# Designing an antibody Fv against a Lactobacillaceae aldo/keto reductase

The target, aldo/keto reductase: MALEHAEVGNAINKSGIKREDIFLTTKAQTSGYRETKKGIDESLIRAQQDYFDLMIIHWPMSDSLGTYQALEEAYQAGKLRSIGLSNFNHDQVNEIMNNFDTKPVVDQIETSVFKQQKKMHKYLIENNIVHESWSPLGEG

The starting Fv, numbered sequentially along each chain: VH: EVQLVESGGGLVQPGGSLRLSCAASEFTFSKYRMSWVRQAPGKGLEWVSVISALGTTKYADSVKGRFTISRDNSKNTLYLQMNSLRAEDTGVYYCAREEQHYFDYWGQGTLVTVSS VL: DIQMTQSPSSLSASVGDRVTITCQASQDIIGDLNWYQQKPGKAPKLLIFDANKLYTGVPSRFSASGSGTDFTFTISSLQPEDIATYYCHQNRFLPWTFGQGTRLEIK

Predicted structure:
């Protein structure tokens, strides 16, 4: 279960941890170009952040190309530092990469997130802000 | 096995034009990003241009405005139109297929010489 | 543009030697670095992609590691057919850029 962006933003601001020491990950909450472009901006405002370190497309949807286009534009604008694809097979990843210039993180997304967000994750759990598990993306 | 065969290279004077072609076979050409990479004599590799599966193009600054990459998916052919050629454009031009943005197959290259 | 600096520019080694080539990026490219082999008079050939993944059909004596800005390419036991120039290549930020190359010769 994903936390509301406002709750995450409040926790970060109260944590005393420098933003550059936090690896902030979220999931695309929309599908398609227009909806995702708007959704990214709204998510940043609610989270009180200038950027996310990683935004993940969790599953391939009917308009994954439109969704990825919005994420790539946000990446180019500095709103995202990286883009992730989860539960995409090899052909689906290739379709994305054959149409866009920004290379997604595909393998070991959970390991990368866990490694870089340990301090923030511990803080959020200890303060009862996050209850979600660190289930690996694409795990069996 | 994937085959890429370049042609169209030759000797041209500065300010002249050439059109390079790359004939592709043994893969679904229309699904792949394709690039041109060049190599001046005795020098390293320089990426020149890319065209995506759907036709979006990008160029190195050194050729922007002078070179045009294109593709004809019905003929499985990649093109590079080179205008306003300069001596520094001299080199072997390779056609390369991109797999996840790395170059997994390369043609043999075609030599372009730009000199008076 | 990302500048890729390879070291050394050339080297000689004996058959059986361990050979190491380095590549440094001017900015963080995470793991978006690839290695190519180019034999004299031939087109380049992909050896390593995504910093450390061996391309299909490439002998296991070839390996690579690194992330961020510092990358290393290794031949564990040099063979005569490994005479070539080796290039690193970053594919994180357009324009894609290559290192200047490392020419490897057998003593």
């Amino acid at each position: 279960m994903a936390l509301e962006h406002a709750e995450v933003g409040n926790a970060i601001n109260k944590s005393g941890i420098k933003r550059e020491d936090i690896f902030l990950t979220t999931k695309a909450q929309t599908s398609g170009y227009r909806e995702t472009k708007k959704g990214i901006d709204e998510s940043l405002i609610r989270a009180q952040q200038d950027y996310f370190d990683l935004m993940i497309i969790h599953w391939p949807m009917s308009d994954s190309l439109g969704t990825y286009q919005a994420l790539e534009e946000a990446y180019q604008a500095g709103k995202l530092r990286s883009i992730g694809l989860s539960n995409f097979n090899h052909d689906q990843v290739n379709e994305i990469m054959n149409n866009f210039d920004t290379k997604p993180v595909v393998d070991q997304i959970e390991t990368s997130v866990f490694k870089q967000q340990k301090k923030m994750h511990k803080y959020l759990i200890e303060n009862n802000i996050v209850h979600e598990s660190w289930s690996p993306l694409g795990e069996g | 096995e994937v085959q890429l065969v370049e042609s169209g290279g030759g000797l041209v004077q500065p300010g002249g034009s050439l059109r390079l072609s790359c004939a592709a076979s043994e893969f679904t050409f229309s699904k792949y990003r394709m690039s041109w990479v060049r190599q001046a004599p005795g020098k390293g590799l320089e990426w020149v241009s890319v065209i995506s599966a759907l036709g979006t193009t990008k160029y190195a600054d050194s050729v922007k405005g002078r070179f045009t990459i294109s593709r004809d998916n019905s003929k499985n052919t990649l093109y590079l139109q080179m205008n306003s050629l300069r001596a520094e454009d001299t080199g072997v031009y390779y056609c390369a297929r991109e797999e996840q943005h790395y170059f997994d197959y390369w043609g043999q290259g075609t030599l372009v010489t730009v000199s008076s | 543009d990302i500048q890729m600096t390879q070291s050394p520019s050339s080297l000689s080694a004996s058959v059986g030697d361990r050979v190491t080539i380095t590549c440094q990026a001017s900015q963080d490219i995470i793991g978006d670095l690839n290695w190519y082999q180019q034999k004299p008079g031939k087109a380049p050939k992909l050896l390593i992609f995504d910093a450390n993944k061996l391309y299909t059909g490439v002998p296991s004596r070839f390996s690579a590691s690194g992330s961020g800005t510092d990358f290393t390419f290794t031949i564990s036991s040099l063979q005569p057919e490994d005479i070539a120039t080796y290039y690193c290549h970053q594919n994180r930020f357009l324009p894609w850029t290559f290192g200047q190359g490392t020419r490897l010769e057998i003593k």

Every structure and outcome here is a prediction, with no experimental measurements behind it.

## VH His101Leu

Q: VH His101, in CDR-H3, hydrogen-bonds to the target backbone at Met97, Phe100 and Asp101, and packs against Met97 and Asp101. What does leucine do here?

A: Predicted affinity rises, making this the current lead. Leucine gives up those bonds and rests against target Lys103. Its hydrocarbon may suit lysine's long aliphatic stem, though contacts alone don't explain the gain.

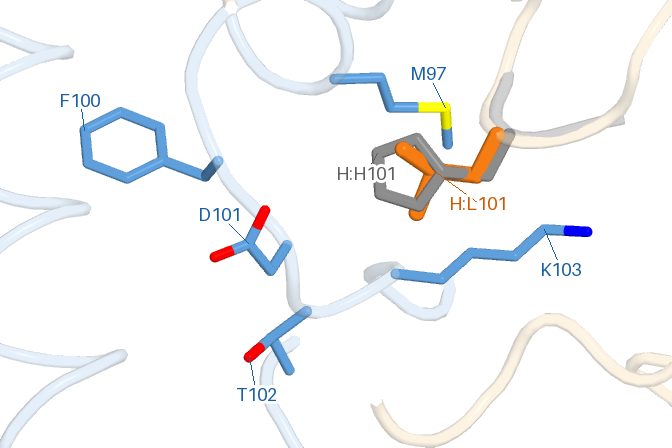
VH His101Leu near target Met97, Asp101 and Lys103, with the old side chain gray, the new one orange and target residues blue. In every panel, a dashed line is a polar contact in that particular model; some don't hold up in repeat predictions, and the text doesn't count them.

## VH Arg33Trp/Leu54Asn/Glu99His

Q: VH Arg33 contacts target Asn98, the Phe100 backbone and, through a salt bridge, Asp101. VH Leu54 meets target Asn99, and VH Glu99 hydrogen-bonds to target Asn94. What if all three change?

A: Predicted affinity falls sharply, and no reliable pose emerges. Losing arginine's charge pairing is one plausible cause.

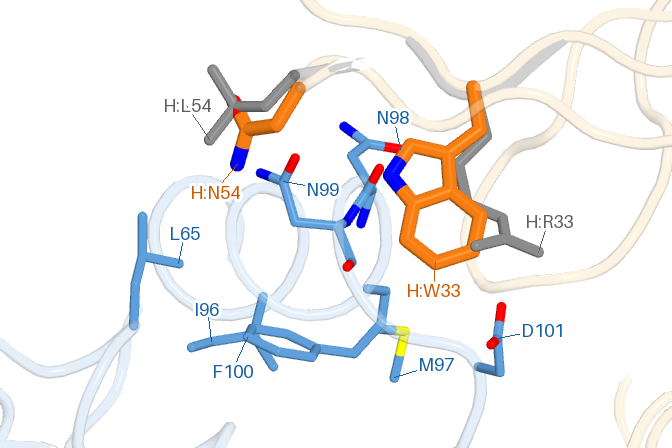
VH Arg33Trp/Leu54Asn overlaid on the earlier pose, near target Asn98, Asn99 and Asp101.

## VH Arg33Gln/Lys58Tyr/Gln100Trp

Q: VH Arg33 and Lys58 both form salt bridges with target Asp101, while VH Gln100 contacts target Asn94 and Met97. How do these swaps fare?

A: They are predicted to be strongly deleterious, leaving the binding mode uncertain. Asp101 loses both positive partners, a likely cost, though the bulky tryptophan could contribute.

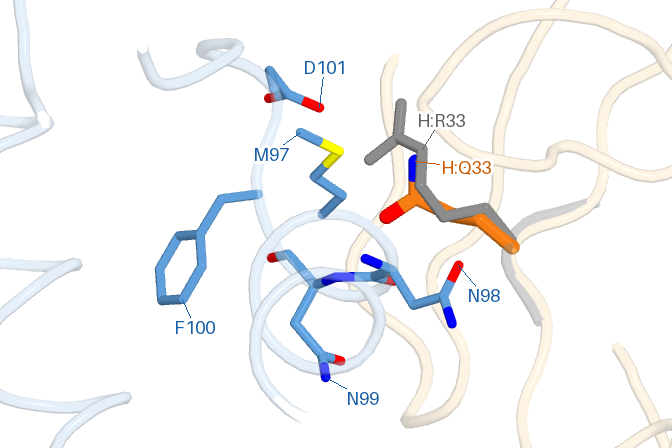
VH Arg33Gln overlaid on the earlier pose, near target Asn98, Phe100 and Asp101.

## VH Leu54Phe

Q: VH Leu54, in CDR-H2, packs against target Asn99 and bonds to it through the backbone. What does an aromatic ring change?

A: The swap is predicted to impair binding. Phenylalanine keeps both contacts and also reaches target Leu65, so extra contact is no guarantee. The ring may fit poorly beside polar Asn99.

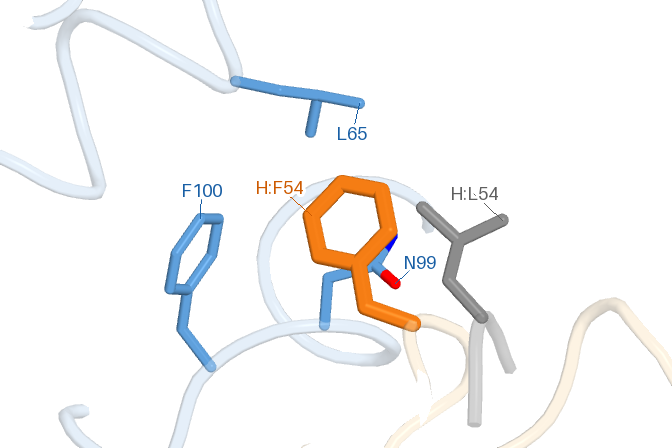
VH Leu54Phe beside target Leu65, Asn99 and Phe100.

## VH Ser52Leu/Leu54Pro/Gln100Asn

Q: VH Ser52 and Leu54 lie against target Asn99, and VH Gln100 meets target Asn94 and Met97. What happens with this trio?

A: It is predicted to be neutral, so the current lead stays. VH Leu52 covers target Asn99, Phe100 and Asp101, and VH Asn100 makes backbone hydrogen bonds with target Asn94 and Lys103. VH Pro54, lacking an amide hydrogen, loses its bond to Asn99. Gains and losses may cancel.

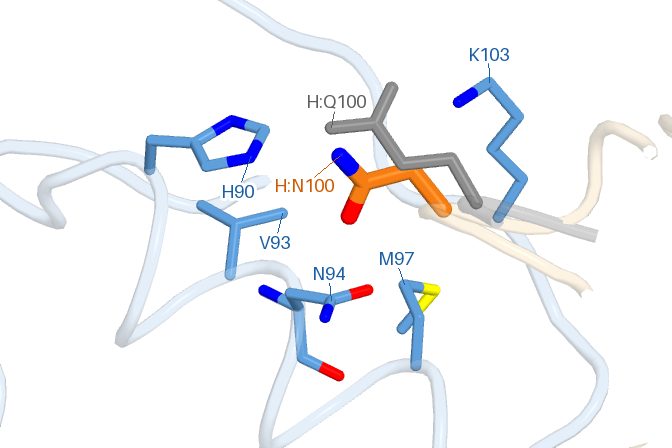
VH Gln100Asn near target Asn94, Met97 and Lys103.

## VH Lys31Val/Leu54Ile/Leu101Pro

Q: VH Lys31 bonds through its backbone to target Asn98, while VH Leu54 and Leu101 touch target Asn99 and Lys103, respectively. What do these nonpolar replacements do?

A: Predicted affinity drops steeply, with no dependable placement. Proline and the two beta-branched residues restrict the backbone and may distort the loops.

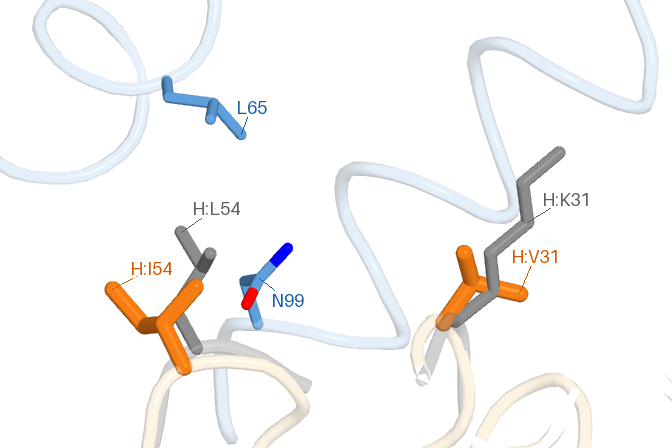
VH Lys31Val/Leu54Ile overlaid on the earlier pose, near target Leu65 and Asn99.

## VH Ser52His/Lys58Arg and VL Asn91Asp

Q: VH Ser52 touches target Asn99, VH Lys58 pairs with target Asp101, and VL Asn91 has no consistent contact. How does this variant compare?

A: It is predicted to boost binding and becomes the current lead. VH His52 packs against target Asn99 and Phe100, hydrogen-bonding to Asp101 and the Asn99 backbone. VH Arg58 preserves the salt bridge, while VL Asp91 forms one with target Lys103 as VL Asp32 loses its own. Better polar matching probably helps, but no single swap can be credited.

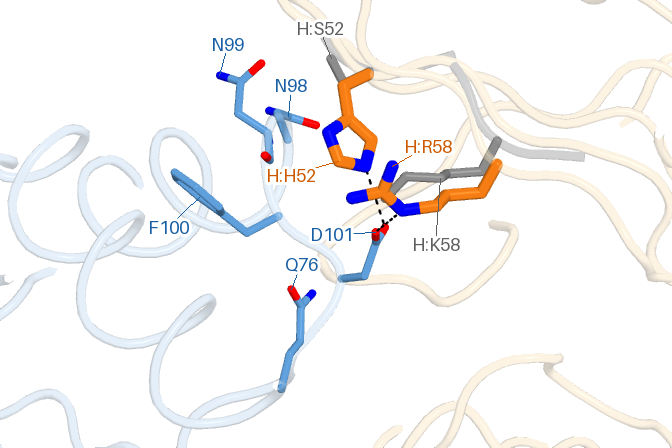
VH Ser52His/Lys58Arg near target Asn99, Phe100 and Asp101.

## VH Tyr32Leu/Leu101Asp and VL Asp50Glu

Q: VH Tyr32 grazes target Asn98, VH Leu101 now lies against target Met97 and Asp101, and VL Asp50 pairs with target Lys103. What follows from swapping them?

A: The combination is predicted to diminish binding greatly, and its pose is unresolved. The new VH aspartate may repel target Asp101.

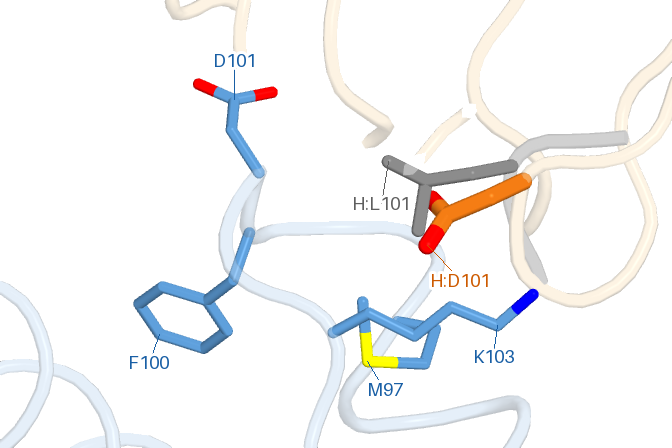
VH Leu101Asp overlaid on the earlier pose, near target Met97, Asp101 and Lys103.

## VH Leu54Asn/Gln100Lys and VL Leu94Pro

Q: VH Leu54 contacts target Asn99, and VH Gln100 meets target Val93, Asn94 and Met97. VL Leu94 has no lasting contact here. What does this set do?

A: It is predicted to be beneficial, and all three swaps enter the current lead. VH Asn54 adds a side-chain hydrogen bond to target Asn99, VH Lys100 retains only Met97, and VL Pro94 stays clear of the target. VL Asp32 regains its salt bridge, though several hydrogen bonds elsewhere disappear. Amide pairing with Asn99 may help, but Asn54 also appeared in a poor variant lacking VH Arg33.

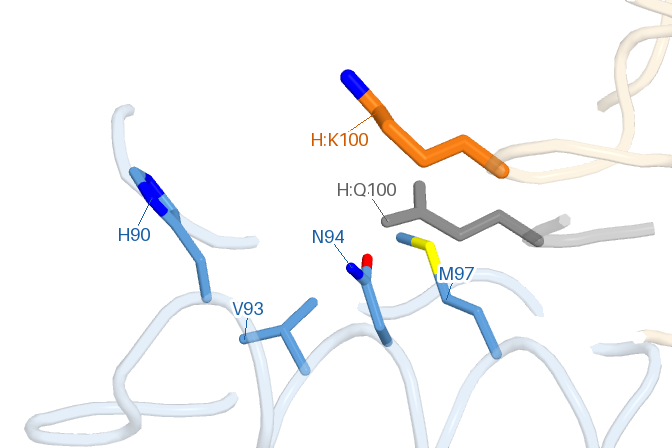
VH Gln100Lys near target Val93, Asn94 and Met97.

## VH Arg33Leu and VL Ile30Met/Phe93Leu

Q: VH Arg33 engages target Met97, Asn98, Phe100 and Asp101. VL Ile30 has no stable contact, and VL Phe93 brushes target Tyr75. How does the variant do?

A: Predicted affinity plunges, and no convincing complex forms. Suspicion falls on VH Leu33, which cannot supply arginine's charge or side-chain hydrogen bonds.

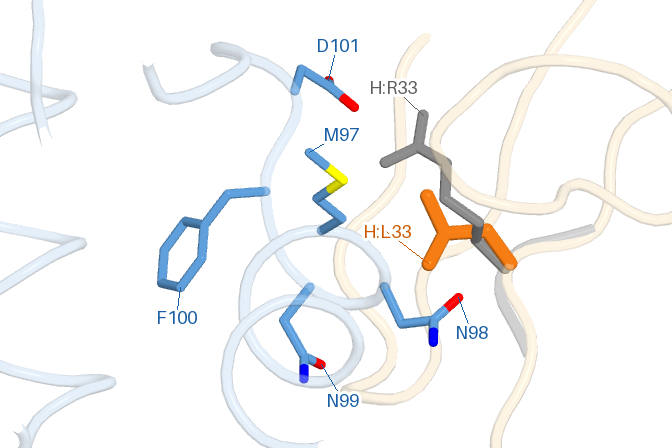
VH Arg33Leu overlaid on the earlier pose, near target Met97, Asn98, Phe100 and Asp101.

## VH His52Phe and VL Arg92Lys/Phe93Asn

Q: VH His52 sits against target Asn99 through Asp101, hydrogen-bonding to the latter. VL Arg92 and Phe93 only skim target Lys103 and Tyr75. What is the effect of these swaps?

A: They are predicted to impair binding severely, with no trustworthy pose. Phenylalanine cannot hydrogen-bond to Asp101, but nonpolar Leu52 was tolerated earlier, so ring size or the CDR-L3 changes may matter.

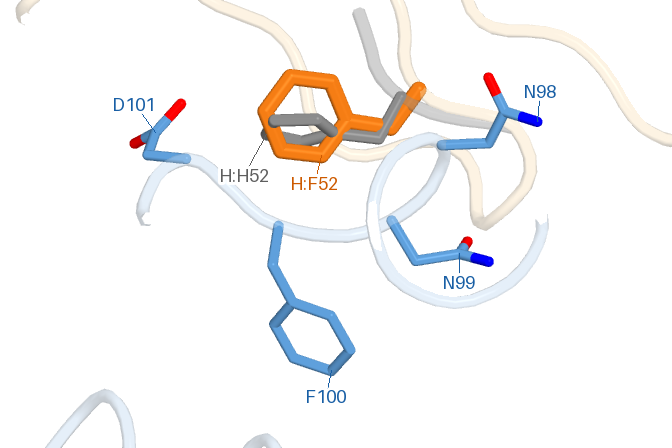
VH His52Phe near target Asn99, Phe100 and Asp101.

## VH Arg58Tyr/Leu101Val and VL Phe93Tyr

Q: VH Arg58 pairs with target Asp101, VH Leu101 touches target Lys103, and VL Phe93 lightly meets target Tyr75. Where does this combination land?

A: Predicted affinity falls far below the current lead's, and the pose is uncertain. Tyrosine again removes a positive partner of Asp101, and valine may be too short to replace leucine.

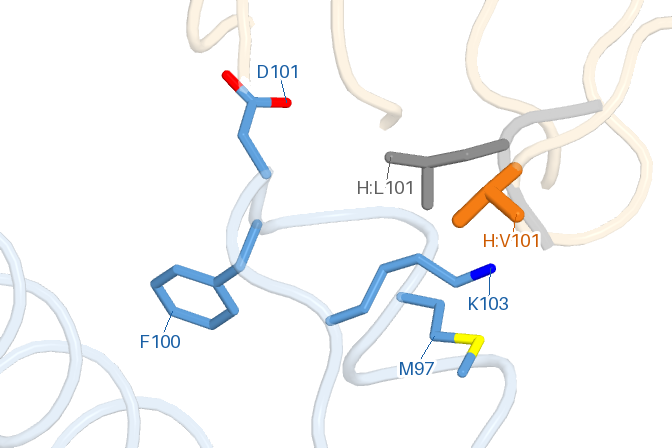
VH Leu101Val overlaid on the earlier pose, near target Met97, Asp101 and Lys103.

## VH Asn54Leu/Leu101Pro and VL Asp50Thr

Q: VH Asn54 hydrogen-bonds to target Asn99, VH Leu101 rests on target Lys103, and VL Asp50 now scarcely reaches that lysine. What do these changes bring?

A: They are predicted to be highly deleterious. VH Leu54 lacks the side-chain bond, and VH Pro101 hardly touches Lys103. VL Thr50 reaches target Glu126 and Asn128, which apparently cannot compensate for a looser central grip.

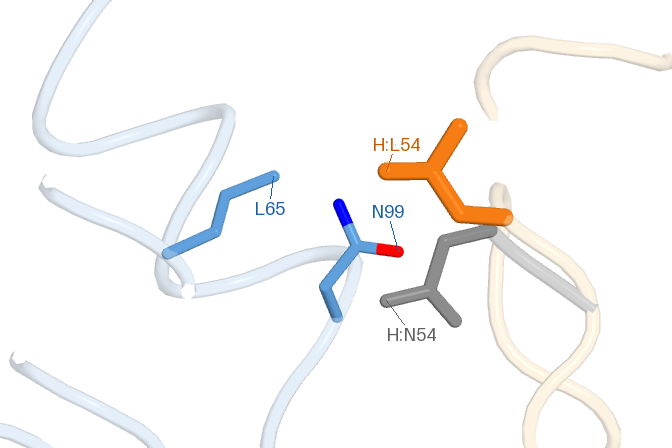
VH Asn54Leu near target Leu65 and Asn99, with the old binder overlaid on the new pose.

## VH Arg33Asp/Val50Lys/Asn54Ser

Q: VH Arg33 forms a salt bridge with target Asp101, VH Val50 grazes it, and VH Asn54 bonds to target Asn99. What does rearranging the charges do?

A: Predicted affinity collapses, and the Fv finds no clear placement. VH Asp33 probably repels Asp101, and the new lysine seems unable to substitute for arginine.

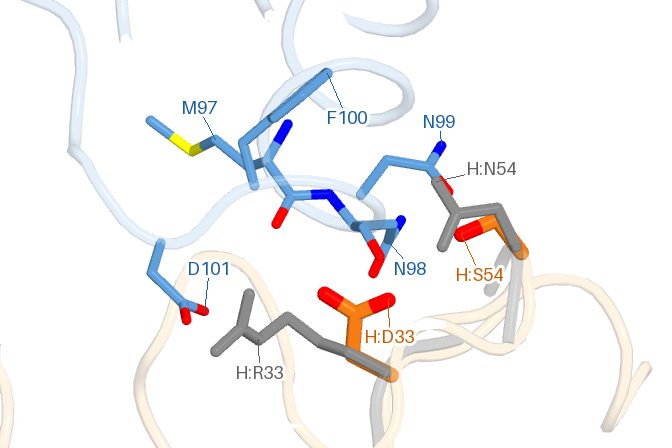
VH Arg33Asp/Asn54Ser overlaid on the earlier pose, near target Asn98, Asn99 and Asp101.

## VL Asp50Tyr/Asp91Glu/Trp96Gln

Q: VL Asp50 skims target Lys103, VL Asp91 pairs with it, and VL Trp96 packs against target Asp101. How do these swaps play out?

A: The variant is predicted to diminish binding substantially. VL Tyr50 reaches target Glu126 through Asn128 and VL Glu91 keeps the salt bridge, but VL Gln96 loses contact. VH Lys31 and Arg33 lose their backbone bonds to target Asn98, suggesting a shift away from the central site.

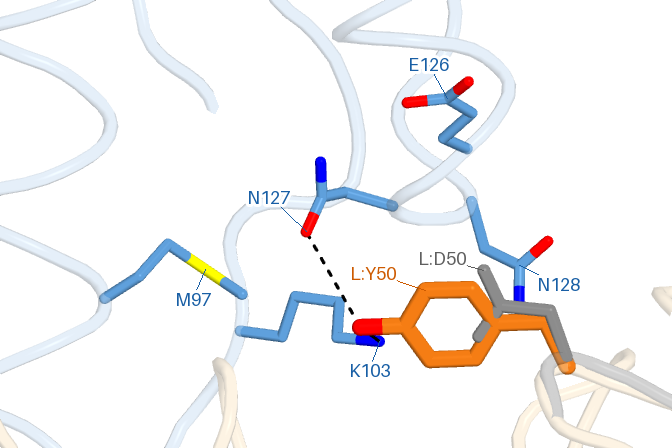
VL Asp50Tyr near target Lys103, Glu126, Asn127 and Asn128, with the old binder overlaid on the new pose.

## What this target wants

The best design carries VH Ser52His/Leu54Asn/Lys58Arg/Gln100Lys/His101Leu and VL Asn91Asp/Leu94Pro. Its predicted affinity is far above the starting design's, with moderate confidence in the modelled interface.

Its sequence: VH: EVQLVESGGGLVQPGGSLRLSCAASEFTFSKYRMSWVRQAPGKGLEWVSVIHANGTTRYADSVKGRFTISRDNSKNTLYLQMNSLRAEDTGVYYCAREEKLYFDYWGQGTLVTVSS VL: DIQMTQSPSSLSASVGDRVTITCQASQDIIGDLNWYQQKPGKAPKLLIFDANKLYTGVPSRFSASGSGTDFTFTISSLQPEDIATYYCHQDRFPPWTFGQGTRLEIK

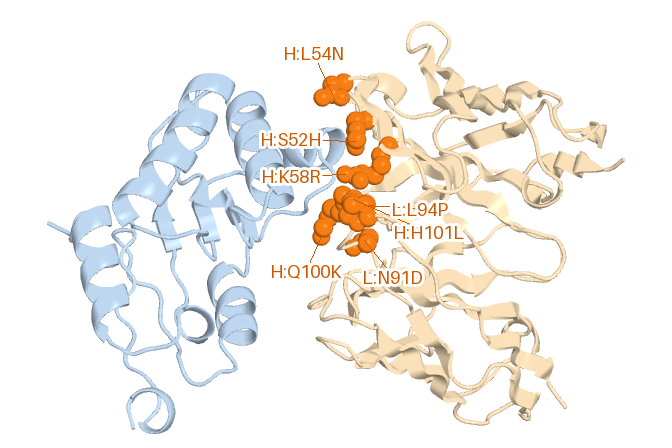
The whole final complex, with the target pale blue, the binder pale orange and side chains changed from the start as orange spheres.

The predictions favor a polar grip on the target's helix end at Met97 to Asn99 and the following loop through Lys103. Target Asp101 wants positive partners at VH 33 and 58, here both arginine, with VH His52 and VL Trp96 alongside. Target Lys103 suits acidic VL Asp32 and Asp91, plus nonpolar VH Leu101, the only beneficial swap tested alone. Target Asn98 takes backbone bonds from VH 31, 33 and 53, Asn99 pairs with the small amide of VH Asn54, and Met97 meets the long side chain of VH Lys100.

The predictions disfavor phenylalanine at VH 54. With less certainty, because swaps came in groups, they also argue against replacing VH Arg33, removing the charge at VH 58, putting proline, valine or aspartate at VH 101, and trading central contacts for ones near target Glu126 to Asn128.